Antibody variants against a cupin domain-containing protein

The target was a cupin domain-containing protein, from a family built around a small beta barrel. Its site combined strands and a turn near the N terminus with an adjoining helix, nearby loops and the C-terminal tail.

Target sequence: MKIVRVYSGDDGESHFEDVTAEEMVNIVNKVGSGDVTLGLRPSPSFSDYHNAPRLQYVVNLSGTAEFECADGTKCQMEPGDILVAEDLEGHGHIARSLGDTPRASLAVPLESKTR

Starting antibody Fv: VH: EVQLVESGGGLVQPGGSLRLSCAASGFPFSNYRMNWVRQAPGKGLEWVGEIFNNDLEYTTHYAESVKGRFTISRDDSKNSLYLQMNSLKTEDTAVYYCARLKFRRRDIKGELEYDVPWGQGTTVTVSS VL: DIVMTQTPLSLSVTPGQPASISCKSSQDLESLIGRSYLNWVLQKPGQSPQRLIYEASNRLSGVPDRFSGSGSGTDFTLKISRVEAEDVGVYYCMQDGDDPTFGQGTKLEIK

Modelled complex:
Amino acid sequence: MKIVRVYSGDDGESHFEDVTAEEMVNIVNKVGSGDVTLGLRPSPSFSDYHNAPRLQYVVNLSGTAEFECADGTKCQMEPGDILVAEDLEGHGHIARSLGDTPRASLAVPLESKTR
Amino acid sequence: EVQLVESGGGLVQPGGSLRLSCAASGFPFSNYRMNWVRQAPGKGLEWVGEIFNNDLEYTTHYAESVKGRFTISRDDSKNSLYLQMNSLKTEDTAVYYCARLKFRRRDIKGELEYDVPWGQGTTVTVSS
Amino acid sequence: DIVMTQTPLSLSVTPGQPASISCKSSQDLESLIGRSYLNWVLQKPGQSPQRLIYEASNRLSGVPDRFSGSGSGTDFTLKISRVEAEDVGVYYCMQDGDDPTFGQGTKLEIK
């Protein structure tokens, strides 16, 4: 199980960082008041640079996702992998659905007082 | 060598103006927010303000005690940070440091980050 | 602004004895992933400030292991297990989770 956060750095660009299982326990204690949403996307698909719509973590349920930051780094997510989306501002990231398996994901809202 | 060097301090009368400079070297200055911090004689450290990088539109924030009188700017082509101080008061008398205060474990490229040492500061004396 | 409150403001310690400094913030300093954006900064006599601890408990390179930071949320502590003469100076807590702010400082002296 891969857990990766995408956040906006001091440079205004999105960056990836691995999240430990212990850190993920802290994250699940910060679930916010918004709706849990189910995302369905065809494969292949492409979403050009965009920000996270809210502070959330996204559990990939089916299909393969690929996220890309402007520095050229990429992060592939398989079923069971988790993206913690924190880049609410700045340049954002690219999202792709790869292969022939339609992508399904579950987004859980988060809340934090620091930035 | 990673270095911050402040300059431009001096003696000025109340109501006067002064411009401080900070020369940065040895790190990618243009990527980072920069701060001014001051220390009045015999007193503690007081944050003055912060300027963000270009991608965050050079947004500035100021301590309440200096809002409207002080302006922070930067010139990324010269790796330089500035503090324009207007309408100076005797309580602005202090040593002024430029600093990179925000520290995270990894830099923007994911590499372990090393702290940027504070410079020696520059002294501003506001006195009749 | 996040207010940082230190106690005590002054501390006189016999060499070899422990020291403890408390810092309280007006807001929770914990990040989403559980990192506390709390730093300890030392200013030795006649010197510029230097960071000792970041993220509440992580020592910077070259900082002796007799220094330890702890705490989370709004309550933080710096401990020195055995104070040495070179430890004299003023210790500040500083938060960098939002616009940075400093505590009042704690002056450590040798008795």
């Amino acid at each position: 199980m891969k857990i990766v956060r995408v956040y906006s750095g001091d440079d205004g660009e999105s960056h990836f960082e691995d999240v430990t299982a212990e850190e993920m326990v802290n994250i699940v204690n910060k679930v916010g008041s918004g709706d849990v949403t189910l995302g369905l996307r065809p494969s292949p698909s492409f979403s050009d640079y965009h920000n996270a719509p809210r502070l959330q973590y996204v559990v990939n349920l089916s299909g393969t996702a690929e996220f890309e930051c402007a520095d050229g780094t990429k992060c592939q997510m398989e079923p069971g992998d988790i993206l913690v989306a924190e880049d609410l501002e700045g340049h954002g990231h690219i999202a792709r659905s790869l292969g022939d398996t339609p992508r399904a994901s579950l987004a859980v809202p988060l809340e934090s007082k620091t930035r | 060598e990673v270095q911050l060097v402040e300059s431009g301090g001096g003696l000025v009368q109340p109501g006067g103006s002064l411009r401080l400079s900070c020369a940065a070297s040895g790190f990618p200055f243009s990527n980072y927010r920069m701060n001014w911090v001051r220390q009045a004689p015999g007193k503690g450290l007081e944050w003055v303000g912060e300027i963000f990088n270009n991608d965050l539109e050079y947004t500035t924030h100021y301590a309440e005690s200096v809002k409207g009188r002080f302006t922070i700017s930067r010139d990324d082509s010269k790796n330089s940070l500035y503090l324009q101080m207007n309408s100076l008061k005797t309580e602005d008398t202090a040593v002024y440091y430029c600093a990179r205060l925000k520290f995270r474990r990894r830099d923007i490229k994911g590499e372990l980050e090393y702290d940027v040492p504070w410079g020696q500061g520059t002294t501003v004396t506001v006195s009749s | 602004d996040i207010v940082m409150t230190q106690t005590p403001l002054s501390l006189s310690v016999t060499p070899g004895q422990p020291a403890s400094i408390s810092c309280k913030s007006s807001q929770d300093l914990e990040s989403l992933i559980g990192r506390s954006y709390l730093n300890w900064v030392l200013q030795k006599p006649g010197q510029s400030p230097q960071r000792l601890i970041y993220e509440a408990s992580n020592r910077l390179s070259g900082v002796p292991d007799r220094f330890s930071g702890s705490g989370s949320g709004t309550d933080f502590t710096l401990k020195i297990s055995r104070v040495e003469a070179e430890d004299v100076g003023v210790y500040y807590c500083m938060q960098d989770g939002d616009d940075p702010t400093f505590g009042q400082g704690t002056k450590l002296e040798i008795k």

Heavy- and light-chain residues carry the prefixes H: and L:, and target residues have none. Numbering is sequential along each chain and follows no antibody scheme. Every structure here, and every gain, loss or neutral effect, was estimated by computation rather than measured.

In the starting model, the heavy chain met the acidic turn around D10, D11 and E13. CDR-L1 lay against the helix bearing E23, I27 and K30, and reached L55, E86 and L110. The target's tail, ending in T114 and R115, met CDR-L1 and CDR-L3. This design served as the first lead.

Trial 1. The swap L:D98K in CDR-L3 reduced predicted binding. The aspartate had formed a salt bridge with R115, so a lysine would probably have set one positive charge against another. The variant could not be placed reliably on the target, which left its new contacts unknown.

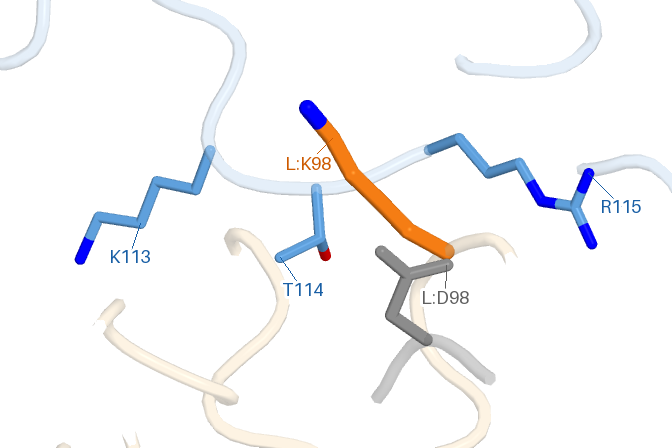
L:D98K beside K113, T114 and R115, with the old side chain in gray, the new one in orange and target residues in blue. The close-ups each come from a single predicted structure, whose polar contacts are dashed; only those that persist from model to model count as bonds in the text.

Trial 2. With H:R33F/L:L32I, the antibody was predicted to bind worse. H:R33 in CDR-H1 had made a salt bridge to D10, which phenylalanine cannot do. L:L32 in CDR-L1 had nestled among K30, L55, E86, L110 and S112, where a beta-branched isoleucine might fit less well. No dependable pose emerged, and either swap could have been responsible.

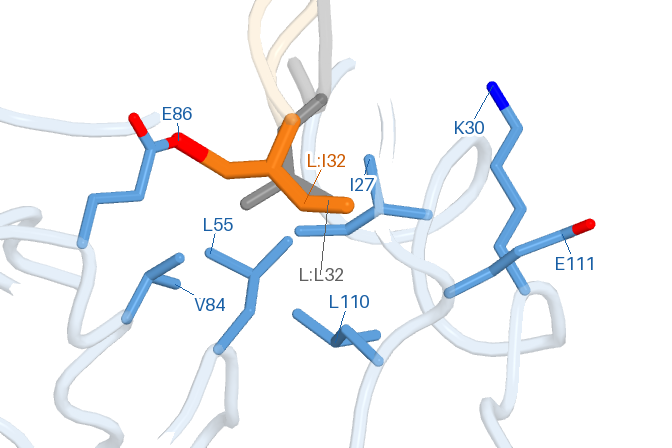
L:L32I among I27, K30, L55, E86 and L110.

Trial 3. H:K102R, in CDR-H3, made the modelled interface deteriorate. The lysine had only grazed D10 and R115. Arginine kept the charge, but its larger head group may have been harder to accommodate near R115. With such faint earlier contacts and an uncertain new pose, the cause remained unclear.

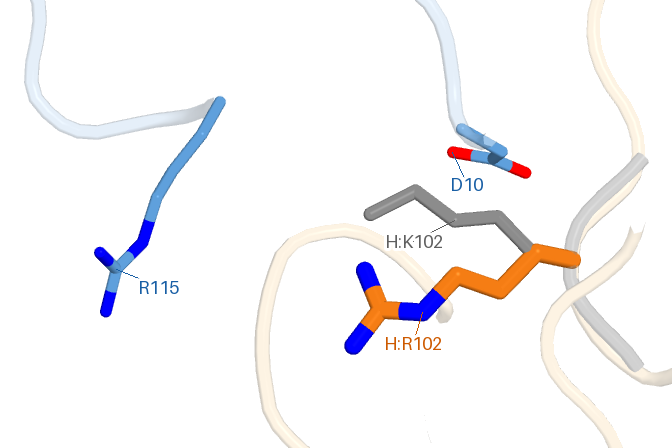
H:K102R near D10 and R115, with the variant laid onto the earlier design's pose.

Trial 4. The pair L:G34Q/L:G97S lowered predicted binding. L:G34 in CDR-L1 had brushed N26, while L:G97 in CDR-L3 had shared a main-chain hydrogen bond with R115. Glycine permits close approaches and unusual backbone angles, so a side chain at either position may have distorted a loop. The model was too uncertain to show this.

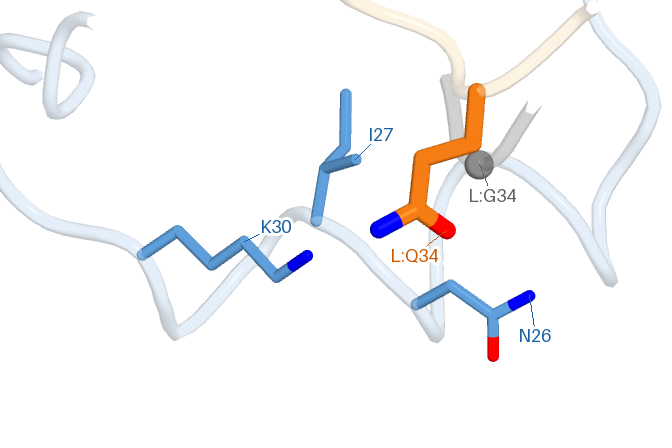
L:G34Q beside N26, I27 and K30.

Trial 5. H:L56I/L:I33E was predicted to bind worse than the current lead, still the starting design. H:L56 in CDR-H2 had rested on G12, and L:I33 in CDR-L1 against R5, E23 and I27. Glutamate would have brought a charge next to nonpolar I27 and acidic E23. That was a plausible cost, but the variant had no trustworthy pose and the swaps were not separated.

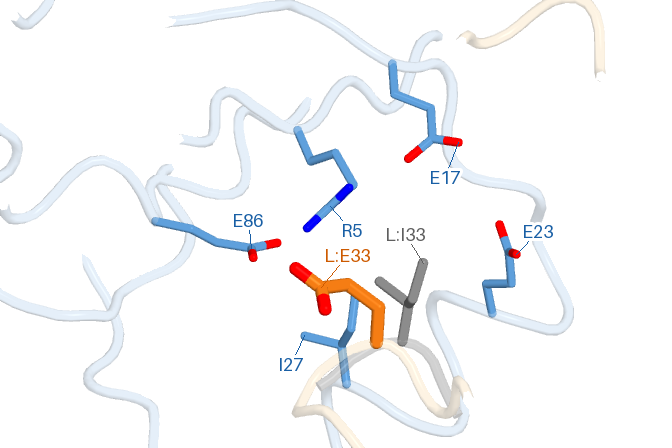
L:I33E near R5, E23 and I27, overlaid on the earlier design's pose.

Trial 6. H:N31K/H:R106S greatly improved predicted binding and became the current lead. H:K31 in CDR-H1 lay against D11, as the asparagine had, now with a complementary charge. H:R106 in CDR-H3 had scarcely reached E17, and the serine made no lasting target contact. Elsewhere, the backbone of L:L32 gained a hydrogen bond to N26. Either the added charge or the removal of a long, little-used side chain could have helped, and this trial could not distinguish them.

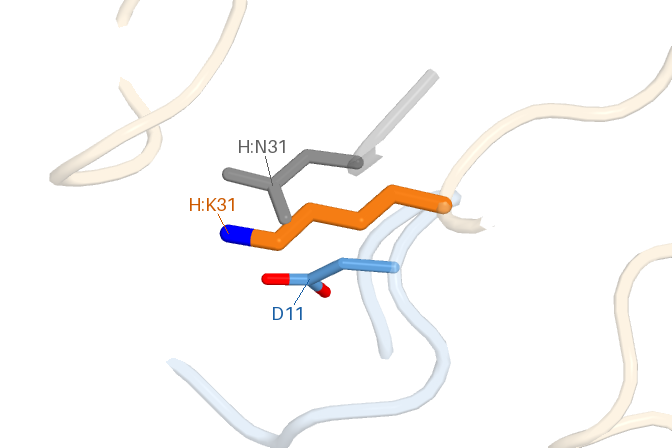
H:N31K next to D11.

Trial 7. After the single swap L:Y37N in CDR-L1, predicted binding fell sharply. The tyrosine had leaned against T114, and the smaller, polar asparagine probably could not give the target's tail the same support. The variant settled into no convincing pose.

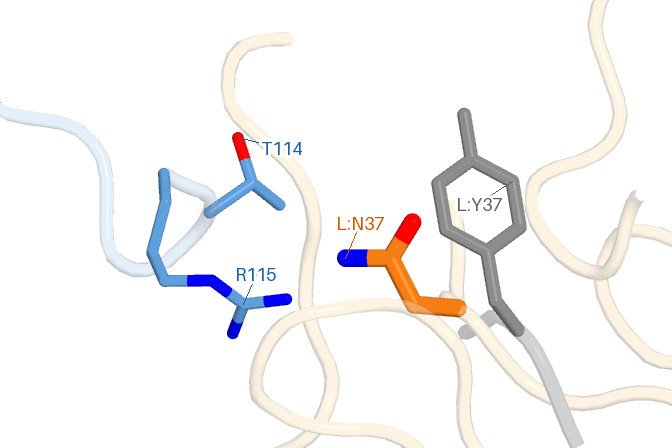
L:Y37N beside T114 and R115.

Trial 8. With L:D28S/L:L32S, both in CDR-L1, the modelled interface deteriorated badly. L:D28 had made only glancing contacts with K30, K113 and T114, whereas L:L32 had occupied the patch around L55 and L110. Loss of the leucine's nonpolar bulk seemed the likelier cause, although it was not tested alone and the new complex could not be modelled with confidence.

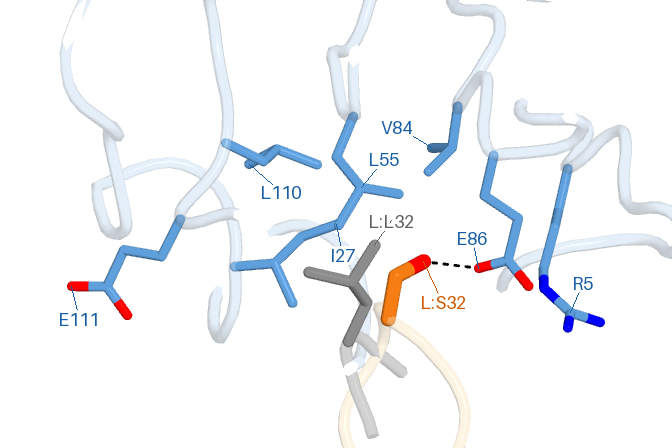
L:L32S among I27, L55, V84, E86 and L110.

Trial 9. The CDR-L1 pair L:E30T/L:Y37L strongly reduced predicted binding. The backbone of L:E30 had hydrogen-bonded to T114, but the threonine merely skimmed K30 and T114. L:L37 still touched T114, though without an aromatic ring. In the heavy chain, H:Y32 gained contact with D10 and D11, H:N53 lost its bond to the D10 backbone, and H:K102 came close to the like-charged R115. The cost may therefore have been spread across both chains.

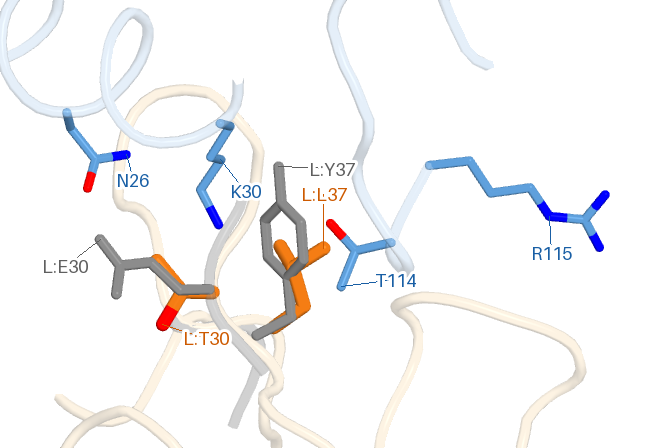
L:E30T/L:Y37L with N26, K30, T114 and R115.

Trial 10. H:D107Y/L:Y37F was predicted to bind worse. In CDR-H3, H:D107 had bonded to Y7 through its backbone. The tyrosine instead spread over Y7, G9, D11 and H15 and hydrogen-bonded to the D10 backbone, while L:F37 kept the T114 contact. However, H:L56 lost contact with E89, and the hydrogen bonds from H:R104 to R115 and from L:L32 to N26 disappeared. These losses may have outweighed the local gains.

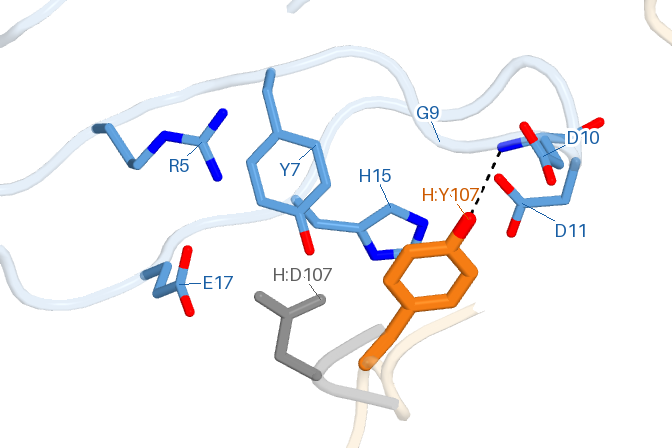
H:D107Y against Y7, G9, D10, D11 and H15.

Trial 11. With H:D107G/L:S36D, the modelled interface improved greatly, and both swaps joined the current lead. Neither new residue held a steady target contact, nor had L:S36 in CDR-L1. The backbone bond to Y7 passed from H:D107 to H:K109, while D10 gained contact with H:Y32 and a hydrogen bond to the H:R33 backbone. Bonds from H:N53 to D10 and from H:R104 to R115 were lost. Glycine may have let CDR-H3 settle more comfortably, but an indirect contribution from L:D36 could not be excluded.

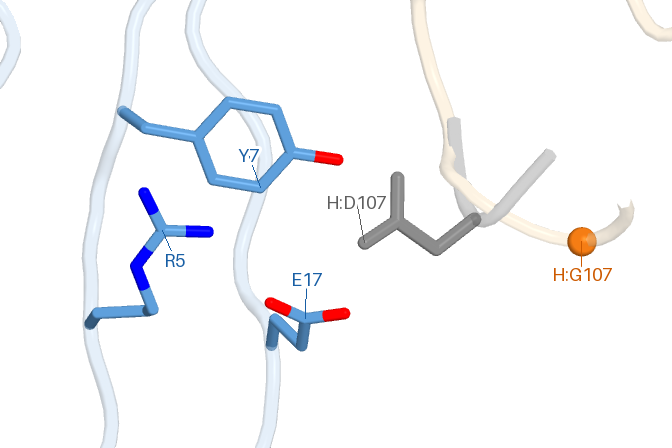
H:D107G near R5, Y7 and E17.

Trial 12. H:K31H caused a large drop in predicted binding. The lysine by then touched D10 and D11 only lightly, whereas the histidine made a main-chain hydrogen bond with D11. Although H:R104 also gained contact with D10, H:R33 lost both its packing and its backbone bond there, and H:I108 came away from Y7. Accommodating the ring seemed to have disturbed more useful contacts.

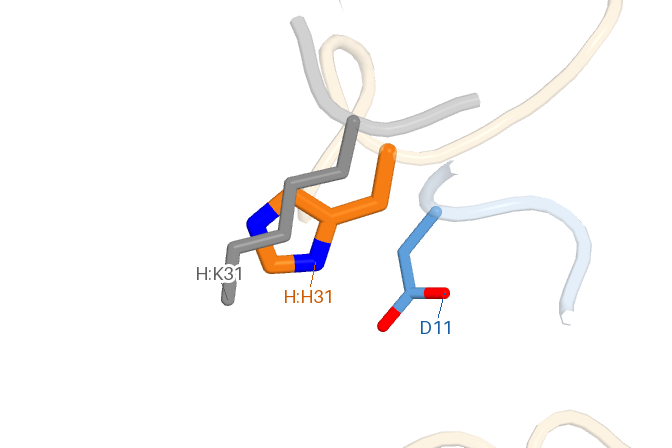
H:K31H beside D11.

Trial 13. The variant H:N53T/L:D98T was predicted to bind far worse. H:N53 in CDR-H2 had hydrogen-bonded to the D11 backbone, and L:D98 had paired with R115. The threonines kept neither interaction, just brushing D10 and K113 respectively. D10 also lost its H:Y32 contact, its H:R33 backbone bond and its salt bridge with H:R100. A restored bond from H:R104 to the R115 backbone apparently could not make up for losses at both the turn and the tail.

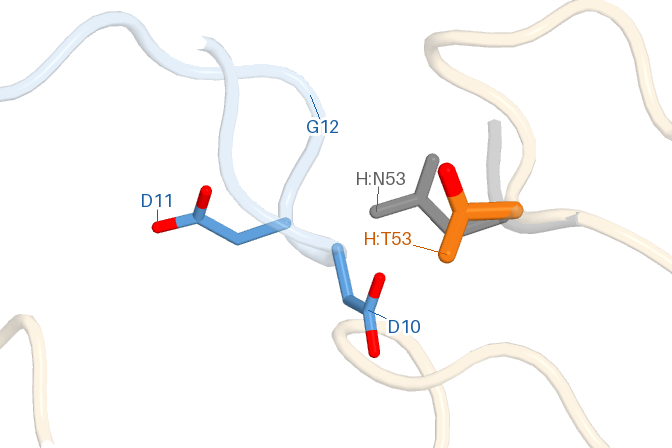
H:N53T near D10, D11 and G12.

Trial 14. H:D55I in CDR-H2 improved predicted binding and was carried forward. The aspartate had touched G12 while holding its negative charge close to E13. Isoleucine fitted against G12, E13, G90 and H91, probably replacing repulsion with useful packing. Farther off, L:Q27 gained contact with K113, and H:R33 lost its backbone bond to D10.

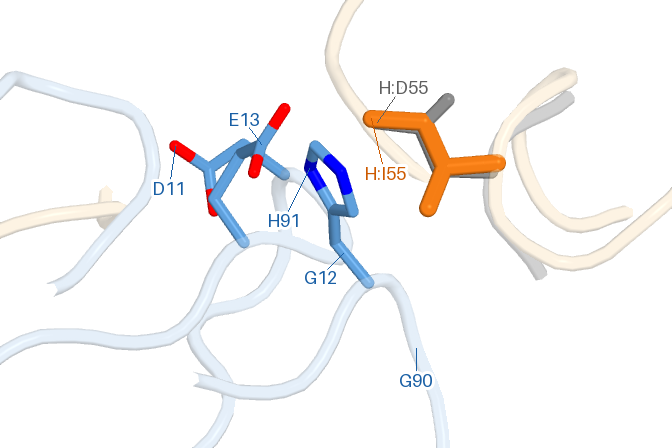
H:D55I among G12, E13, G90 and H91.

Trial 15. H:K31N, a return to the starting residue, left predicted binding essentially unchanged, and the current lead kept its lysine. Both residues made only marginal contact with D10 and D11. The H:R33 backbone bond to D10 returned, while L:Q27 lost K113. The lysine's charge thus seemed dispensable, which pointed to H:R106S as the likelier source of the gain in trial 6, although the background had since changed.

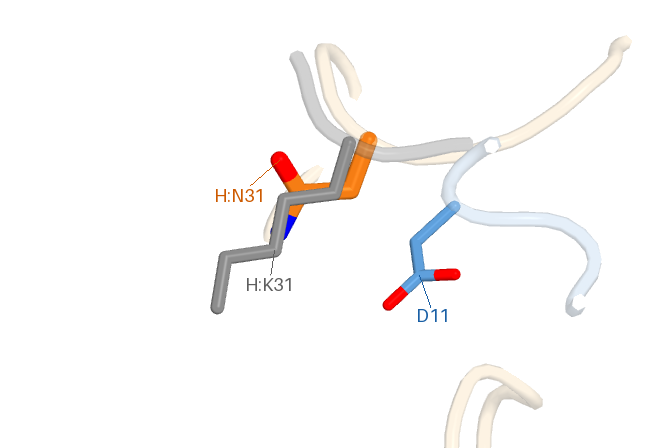
H:K31N next to D11.

The best design overall came from trial 14 and carried H:N31K/H:D55I/H:R106S/H:D107G/L:S36D. It was predicted to bind far better than the start, and its interface was modelled with confidence.

Final sequences: VH: EVQLVESGGGLVQPGGSLRLSCAASGFPFSKYRMNWVRQAPGKGLEWVGEIFNNILEYTTHYAESVKGRFTISRDDSKNSLYLQMNSLKTEDTAVYYCARLKFRRSGIKGELEYDVPWGQGTTVTVSS VL: DIVMTQTPLSLSVTPGQPASISCKSSQDLESLIGRDYLNWVLQKPGQSPQRLIYEASNRLSGVPDRFSGSGSGTDFTLKISRVEAEDVGVYYCMQDGDDPTFGQGTKLEIK

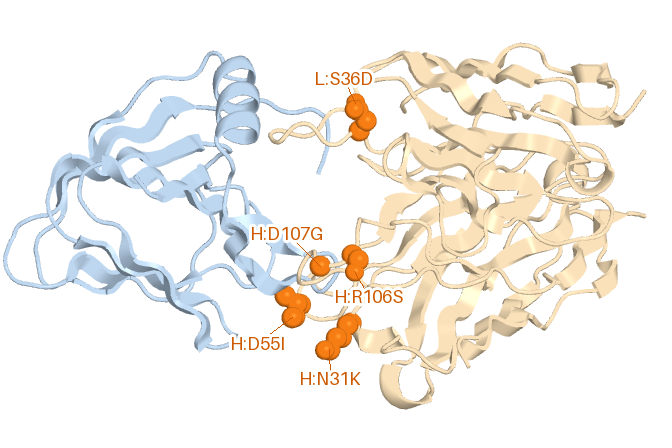
The whole final complex, with the target in pale blue, the binder in pale orange and side chains that differ from the start as orange spheres.

At the target's acidic turn, the predictions favored positive charges and hydrogen-bonding partners. H:R33 and H:R100 formed salt bridges with D10, H:Y32 and H:K102 rested against it, and H:N53 and H:G110 bonded to the turn's backbone. Beside G12 and E13, they favored aliphatic side chains, H:I55 and H:L56. Small residues at H:106 and H:107, each introduced in a pair of swaps, accompanied the largest gains, with H:I108 and H:K109 left to engage Y7.

On the light chain, the favored arrangement had nonpolar L:L32 and L:I33 against the helix and neighbouring loops, and aromatic L:Y37 on T114. Acidic L:D28 and L:E30 paired with K30, and basic L:R35 with E17 and E23. The backbone of L:G97 held R115, and aspartate remained the best residue tried at L:98, although its salt bridge was not evident in the final model.

The predictions argued against an acid at H:55, histidine at H:31, arginine at H:102, lysine at L:98 and asparagine at L:37. Less directly, the paired swaps cautioned against polar replacements for L:L32 and L:I33, and against adding side chains to L:G34 and L:G97. New local contacts did not improve predicted binding in trials 10 and 12, where established ones elsewhere gave way.